# Nanobody changes against a YozE SAM-like protein

The binder, a nanobody, covers a surface of helices and adjoining loops where hydrophobic side chains lie beside acidic ones. This surface belongs to a YozE SAM-like domain-containing protein from Sphingomonadaceae.

Target sequence, possibly one domain of the protein: MQTEDQYVETRPAFGAWLLKQRDRGDWVEGIADAARADRTFPRDGDTEAVRKRLREMGADGDAFAALEDAELDWMSY

Starting nanobody: QVQLVESGGGLVQPGGSLRLSCAASGRGFDKYPINWVRQPPGKGLEWVSGISAISGSTTYADSVEGRFTIIRDNDKKMVYLQMTSLKTEDTAVYYCAKGFYGFGLGMLSYEGQGTQVTVSS

Modelled complex:
Amino acid sequence: MQTEDQYVETRPAFGAWLLKQRDRGDWVEGIADAARADRTFPRDGDTEAVRKRLREMGADGDAFAALEDAELDWMSY
Amino acid sequence: QVQLVESGGGLVQPGGSLRLSCAASGRGFDKYPINWVRQPPGKGLEWVSGISAISGSTTYADSVEGRFTIIRDNDKKMVYLQMTSLKTEDTAVYYCAKGFYGFGLGMLSYEGQGTQVTVSS
């Protein structure tokens, strides 16, 4: 229980973290849903890779604002 | 979570007007883009209009541009669709949906029963 299973993990890559966001009740859930549906989403991507892919998927200003909220939450992980 | 409930549908004659309402409950309404989508009889869903959460910018399907107006009132947690110059082709069940239309129609989320609009002589 206290070995590798109990040590503080380093924060996962942002893409991997975003893909696990479910049932949030905020708009981060919406971009997480879109990311899960995208076959080429950068699962181990950093914030810039994810932002670039969301832009390619059709993200607009609202989606980028939601992404900023997601980045703040991820940084607190 | 925000929940959306549609109302205001009815039977109107061609050329008539109708205003649909979308009432939001729960939290986060002001953080979601809101869209109207519709399902004509025997057809799939089609996107009608959207309004940005941040800028209030509006967008419209070509088939309704100039006739429909989407309006958002964050204080009342309401979105409206003002429809004018209605045509028989506008007959559909109308749904209010949250989400980012830029990611495609299938990424929009709606849970209401919708509101029936019937345009007939």

All structures and outcomes here are computed predictions, unverified by experiment. Numbering is sequential along each chain, without an antibody scheme.

Initially, the binder's first binding loop, CDR1, meets target Arg24, Asp26 and Trp27. CDR2 hydrogen-bonds to target Asp62, and CDR3 covers a patch including target Ile31, Ala34, Met57 and Ala63. Each mutant is made from and compared with the working design, the best so far.

## Lys31Met

Q: Is my colleague right that the Lys31Met mutant binds more poorly than the starting design?

A: Yes, predicted binding is far weaker. Binder Lys31, in CDR1, rests against target Trp27. Methionine keeps a long chain but drops the positive charge, which may matter on this acidic surface. The mutant cannot be placed reliably, so the cause is uncertain.

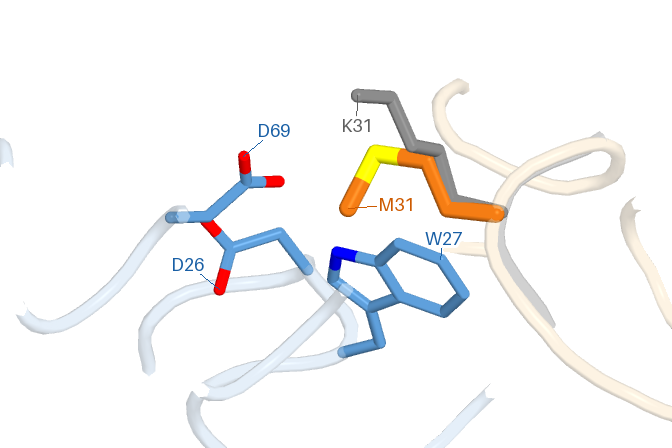
Lys31Met overlaid on the earlier pose near target Asp26, Trp27 and Asp69, with the old side chain gray, the new orange and target residues blue. The close-ups each come from a single predicted structure, whose polar contacts are dashed; the discussion ignores those that don't recur across predictions.

## Phe100Leu

Q: Following Phe100Leu, how does the binder compare with the working design?

A: It is predicted to bind far worse. Binder Phe100, in CDR3, nestles among target Trp27, Gly30, Ile31, Asp62 and Ala63. The smaller leucine probably cannot fill that space, although no dependable pose shows its contacts.

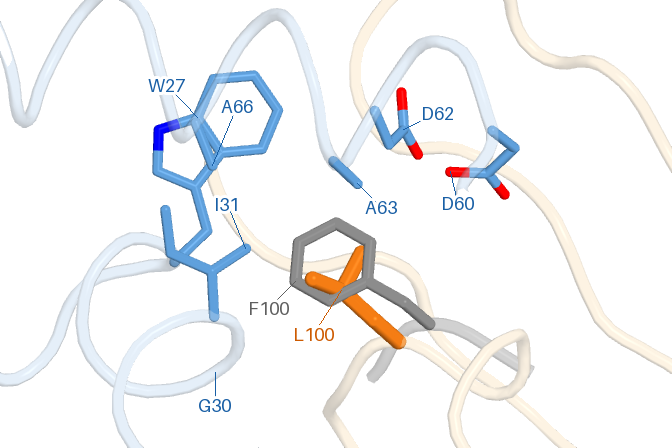
Phe100Leu among target Trp27, Gly30, Ile31, Asp62 and Ala63.

## Lys31Tyr and Tyr32Met

Q: By your best estimate, do Lys31Tyr and Tyr32Met strengthen, weaken or preserve binding?

A: They greatly weaken predicted binding. The binder gives up Lys31's charge and the Tyr32 side chain, which touches target Asp26 and Trp27 and hydrogen-bonds to the Asp26 backbone. The new arrangement is uncertain, and neither change can be blamed alone.

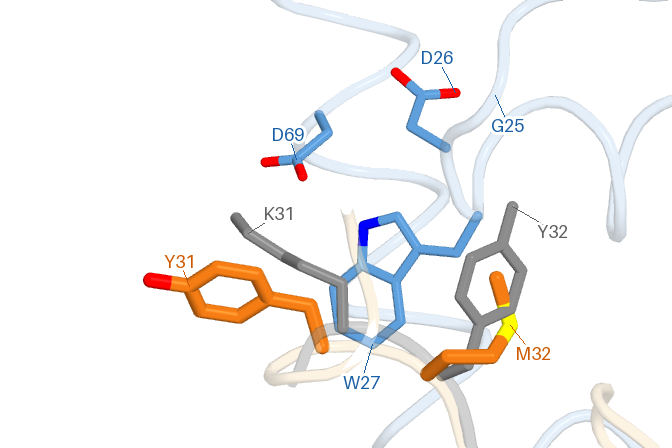
Lys31Tyr and Tyr32Met overlaid on the earlier pose near target Asp26, Trp27 and Asp69.

## Arg27Tyr and Ser52Lys

Q: True or false: relative to the working design, Arg27Tyr with Ser52Lys would favor binding.

A: False; modelled binding is much weaker. Binder Arg27 hydrogen-bonds to the backbone of target Arg24, and binder Ser52, in CDR2, to target Asp62. Disturbing either bond could be costly, but the mutant has no trustworthy pose to inspect.

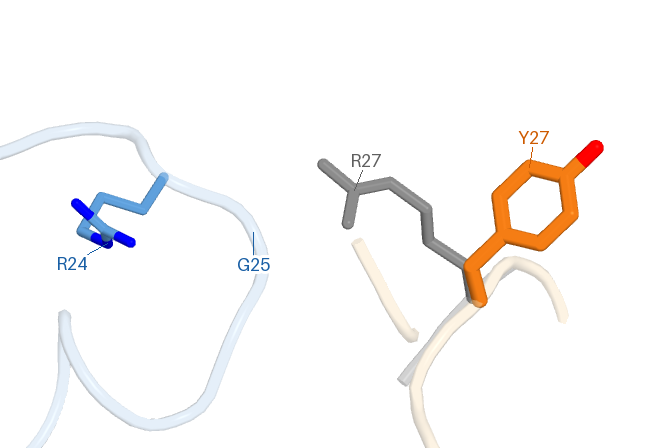
Arg27Tyr overlaid on the earlier pose near target Arg24 and Gly25.

## Ser52Leu

Q: Does the Ser52Leu mutant bind more poorly, as my colleague thinks?

A: Yes, according to the prediction. Leucine is bulkier and has no hydroxyl to offer target Asp62, a plausible cause, though its placement is unresolved. The starting sequence remains the working design.

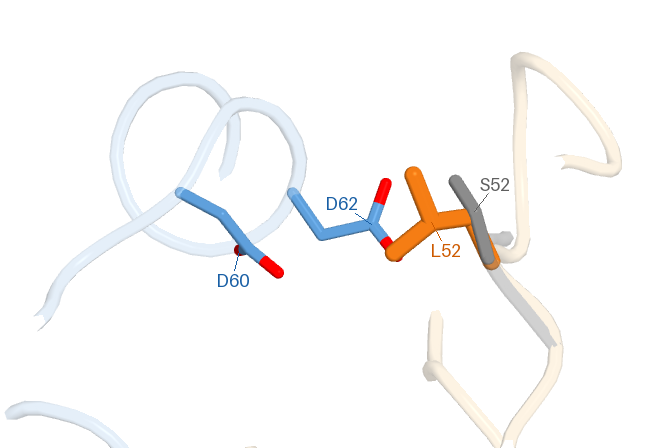
Ser52Leu overlaid on the earlier pose near target Asp60 and Asp62.

## Gly102Asn

Q: How does binding compare after Gly102Asn?

A: It is predicted to be better. Binder Gly102, in CDR3, only grazes target Met57 and Gly58. Asparagine hydrogen-bonds to the Gly58 backbone and lies against target Asp60. A polar link to this loop apparently outweighs binder Phe103's lost contacts with target Leu54 and Gly58. Gly102Asn is carried forward.

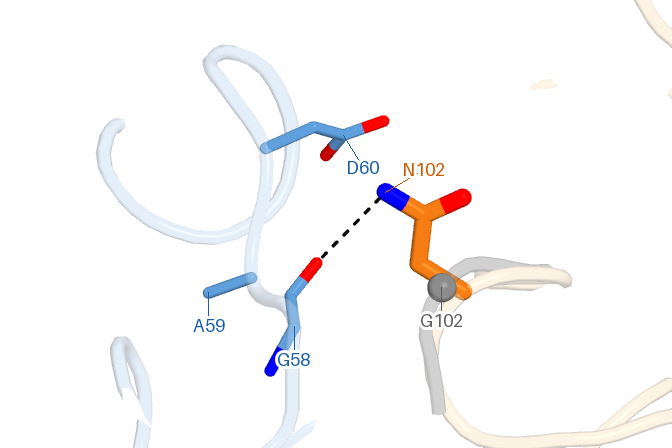
Gly102Asn beside target Gly58, Ala59 and Asp60.

## Ala53Lys

Q: Would you estimate that Ala53Lys strengthens, weakens or preserves binding?

A: It weakens binding, by this prediction. In CDR2, lysine keeps alanine's backbone hydrogen bond to target Asp62 and adds contact with target Trp27. However, binder Lys31 loses both Trp27 and the salt bridge it makes to target Asp69 in the working design. The new lysine may displace it, at a cost that a new bond from binder Tyr32 to target Glu29 does not repay. Ala53 stays.

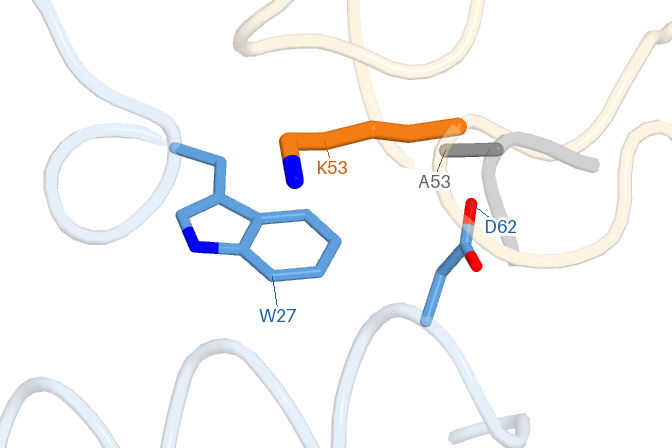
Ala53Lys beside target Trp27 and Asp62.

## Lys31Arg and Tyr32Asn

Q: True or false: Lys31Arg with Tyr32Asn would favor binding.

A: True, as modelled. Arginine preserves lysine's packing against target Trp27 and its salt bridge to Asp69. Binder Asn32 merely brushes Trp27, giving up tyrosine's packing and hydrogen bonds to the backbone of target Asp26 and Trp27. Arginine's flat, charged tip may suit this aromatic and acidic site, but the contacts do not explain the gain or show which change supplies it. Both join the working design.

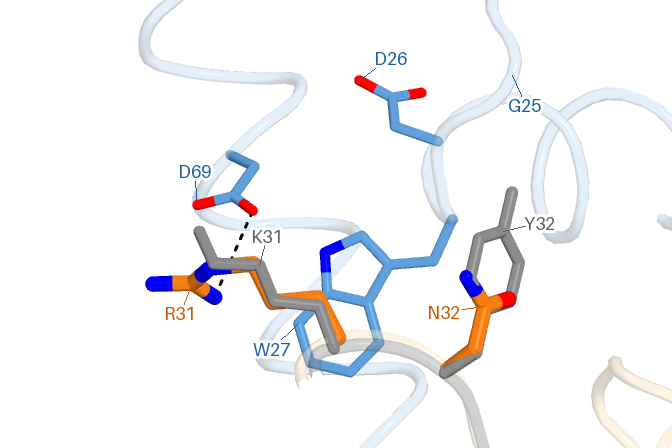
Lys31Arg and Tyr32Asn near target Gly25, Asp26, Trp27 and Asp69.

## Phe100Leu with Arg31, Asn32 and Asn102 in place

Q: My colleague expects Phe100Leu to weaken this working design's binding. Do you agree?

A: Yes, computed binding is weaker. Leucine still touches target Gly30, Ile31, Asp62 and Ala63 but misses Trp27, and binder Ile54 loses target Ala65. The aromatic ring seems to span this site better, and it is retained.

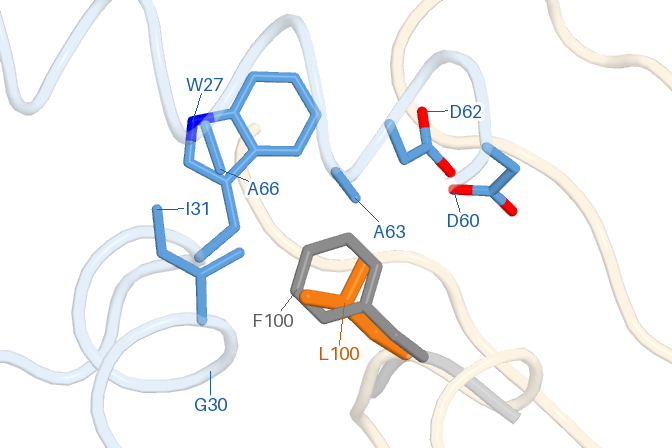
Phe100Leu near target Trp27, Gly30, Ile31, Asp62 and Ala63.

## Ser52Ile and Phe100Met

Q: Following Ser52Ile and Phe100Met, how does the binder fare?

A: Far worse in predicted binding. Isoleucine replaces serine's hydrogen bond to target Asp62 with nonpolar bulk against Asp60 and Asp62. Methionine keeps most of phenylalanine's neighbors but loses target Gly30, while binder Phe103 loses target Ile31. New hydrogen bonds elsewhere apparently cannot compensate. Either change may be responsible, and neither is kept.

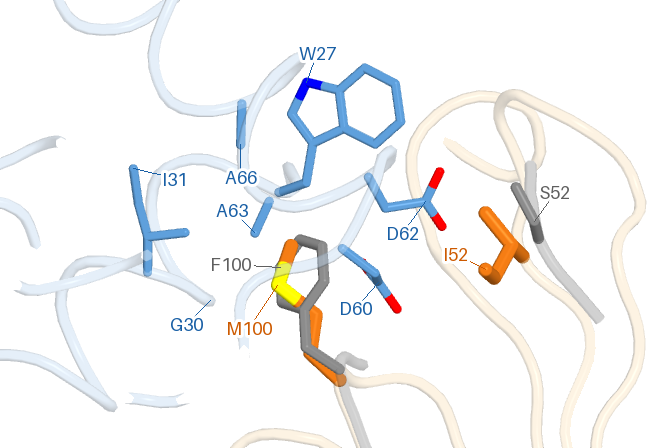
Ser52Ile and Phe100Met near target Trp27, Gly30, Ile31, Asp60 and Asp62.

## Pro33Arg

Q: What is your estimate: does Pro33Arg strengthen, weaken or preserve binding?

A: It sharply weakens modelled binding. Binder Pro33, in CDR1, sits against target Asp62. Arginine forms salt bridges with target Asp60 and Asp62, but binder Phe103 loses target Ile31. Proline's compact, rigid ring may support the surrounding fit in a way that charge pairing cannot replace. Pro33 stays.

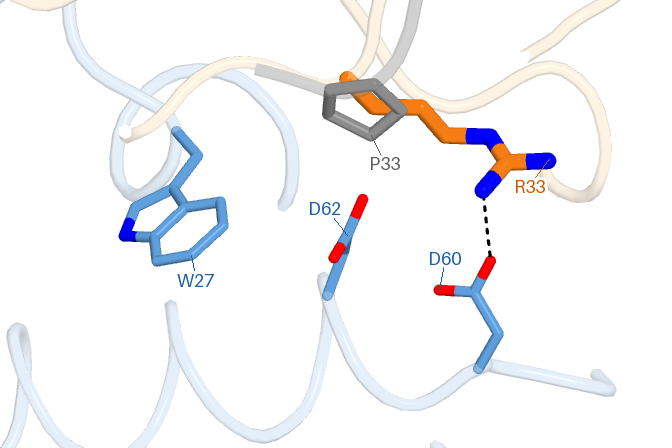
Pro33Arg beside target Trp27, Asp60 and Asp62.

## Arg31Lys and Asn102Gly

Q: True or false: Arg31Lys with Asn102Gly would favor binding.

A: False; the pair is expected to disfavor it. Lysine retains arginine's contacts with target Trp27 and Asp69, while glycine loses the hydrogen bond to target Gly58. That fits the earlier gain from Gly102Asn, though lysine could also contribute. Neither reversal is adopted.

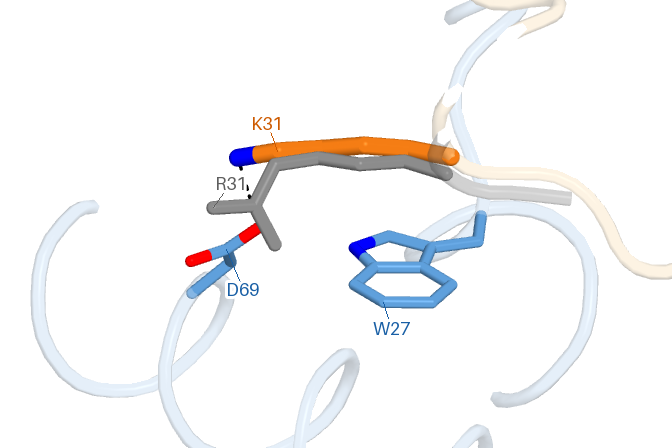
Arg31Lys beside target Trp27 and Asp69.

## Arg31Phe

Q: Is it true, as my colleague thinks, that the Arg31Phe mutant binds more poorly?

A: Yes, far more poorly in the prediction. Phenylalanine could in principle lie against target Trp27, but it cannot replace arginine's salt bridge to target Asp69. No reliable pose emerges. Together with Lys31Met, this suggests that the position needs positive charge, and Arg31 stays.

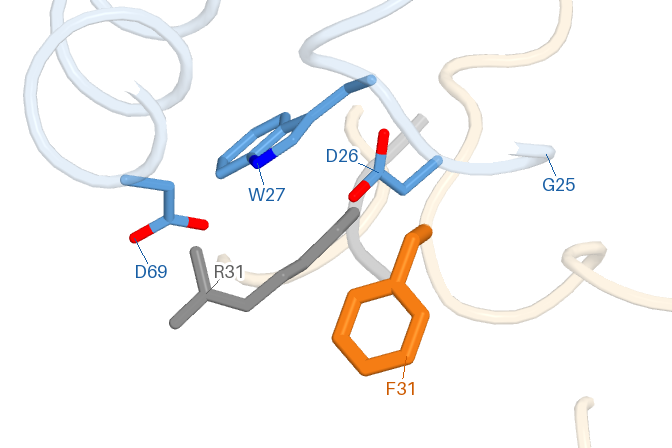
Arg31Phe near target Gly25, Asp26, Trp27 and Asp69.

## Arg31Tyr and Asn102Asp

Q: How does the mutant with Arg31Tyr and Asn102Asp compare with the working design?

A: Its computed binding is far worse. Tyrosine loses the bridge to target Asp69 and scarcely reaches Trp27. Aspartate shifts asparagine's hydrogen bond from the backbone of target Gly58 to that of Asp60, bringing negative charges close together. Binder Ile54 also loses its backbone bond to target Asp62. Lost attraction and added repulsion may both count, and the pair is dropped.

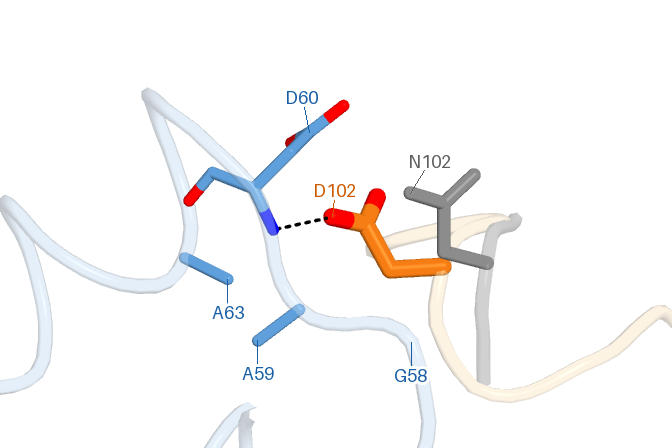
Asn102Asp near target Gly58, Ala59, Asp60 and Ala63.

## Asn32Thr

Q: Could you estimate whether Asn32Thr strengthens, weakens or preserves binding?

A: It strengthens binding, by this prediction. Both side chains only skim target Trp27, so the contacts offer no explanation. Threonine's branched side chain might help shape CDR1. The change enters the working design.

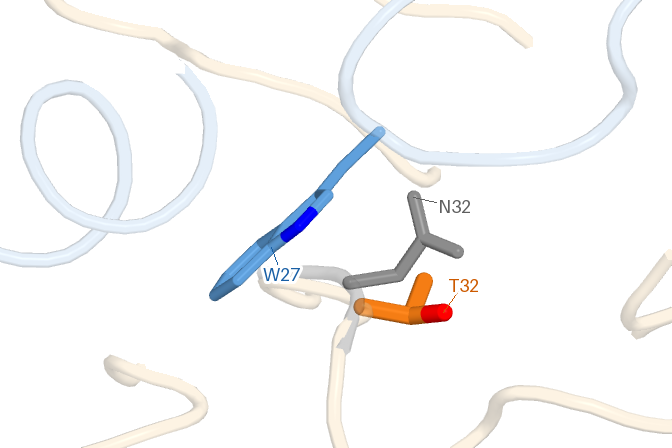
Asn32Thr beside target Trp27.

## Asn102Gln

Q: True or false: Asn102Gln would favor binding.

A: False; predicted binding is about the same. The longer glutamine still touches target Gly58 but hydrogen-bonds to Asp60 instead, and binder Ile54 loses target Ala65. Either neutral amide seems to suit this target loop. Asn102 is retained.

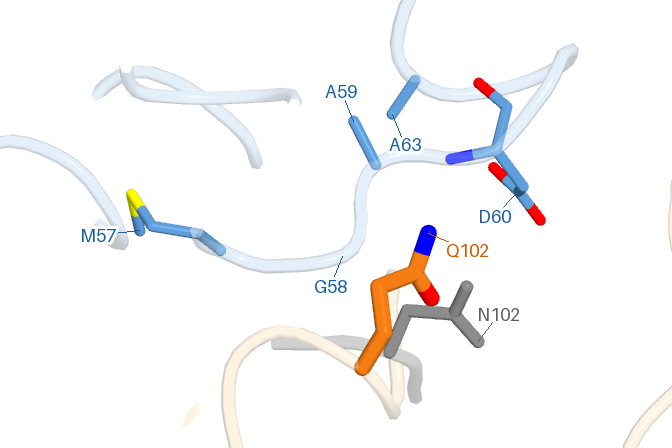
Asn102Gln near target Met57, Gly58, Ala59 and Asp60.

## Ser52Arg and Ala53Lys

Q: My colleague thinks Ser52Arg with Ala53Lys makes a poorer binder. Is that so?

A: Yes, modelled binding is much poorer. Arginine trades serine's hydrogen bond to target Asp62 for a salt bridge with target Asp60, while lysine keeps alanine's backbone bond to Asp62. The effects cannot be separated, but they fit a preference for small residues here. Both changes are discarded.

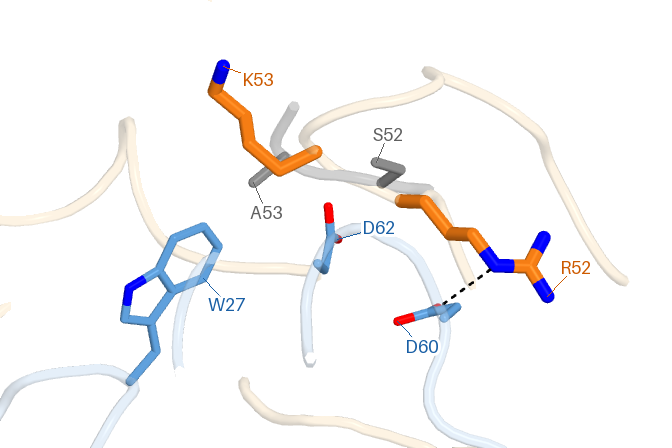
Ser52Arg and Ala53Lys near target Trp27, Asp60 and Asp62.

## Phe100Leu with Thr32 in place

Q: Following Phe100Leu in this working design, how does binding compare?

A: It is predicted to be far worse. Leucine keeps target Gly30, Asp62 and Ala63 but loses Trp27 and Ile31. Binder Ile54 also loses target Trp27 and Ala65, and binder Phe103 loses Ile31, suggesting that the ring helps seat its neighbors. Phe100 stays.

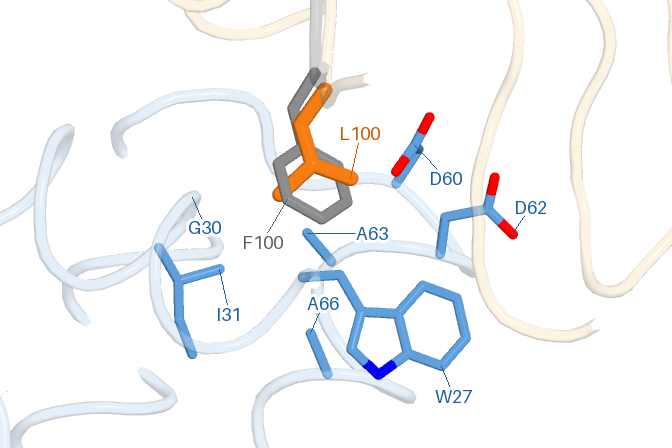
Phe100Leu beside target Trp27, Gly30, Ile31, Asp62 and Ala63.

## What this target wants from a binder

The best design overall carries Lys31Arg, Tyr32Thr and Gly102Asn, and is predicted to bind far better than the starting nanobody, with a confidently modelled interface.

Final sequence: QVQLVESGGGLVQPGGSLRLSCAASGRGFDRTPINWVRQPPGKGLEWVSGISAISGSTTYADSVEGRFTIIRDNDKKMVYLQMTSLKTEDTAVYYCAKGFYNFGLGMLSYEGQGTQVTVSS

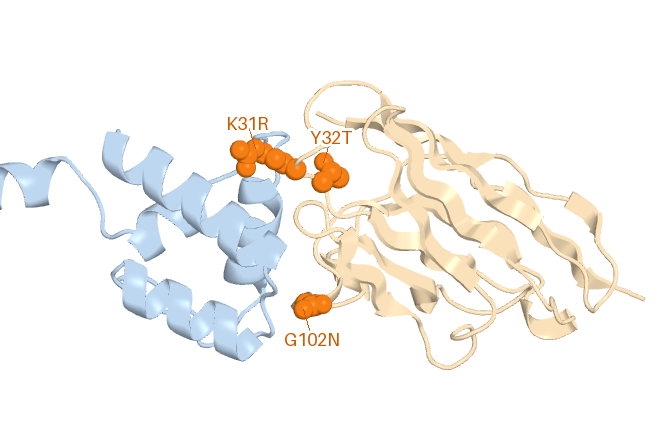
The final complex, with the target pale blue, the binder pale orange and side chains that differ from the start as orange spheres.

The predictions favor a hydrophobic CDR3 core. Binder Phe100 spans target Trp27, Ile31 and Ala63, and leucine is a poorer substitute in every background tried. Binder Phe103 and Met107, never varied, extend the packing to target Ala34.

Around target Asp62, they favor compact binder residues: Pro33 for packing, Ser52 for its hydroxyl, and Ala53, whose backbone joins that of Ile54 in hydrogen bonding. They also favor a positive side chain at binder position 31, reaching target Trp27 and Asp69, and a neutral amide at 102, beside target Gly58 and Asp60. At binder position 32, threonine does best despite minimal contact.

The predictions argue against uncharged replacements at binder position 31, bulky ones at 33, 52 or 53 and, less certainly, negative charge at 102. Although this surface is acidic, extra salt bridges do not rescue mutants that disturb the close fit around target Asp62.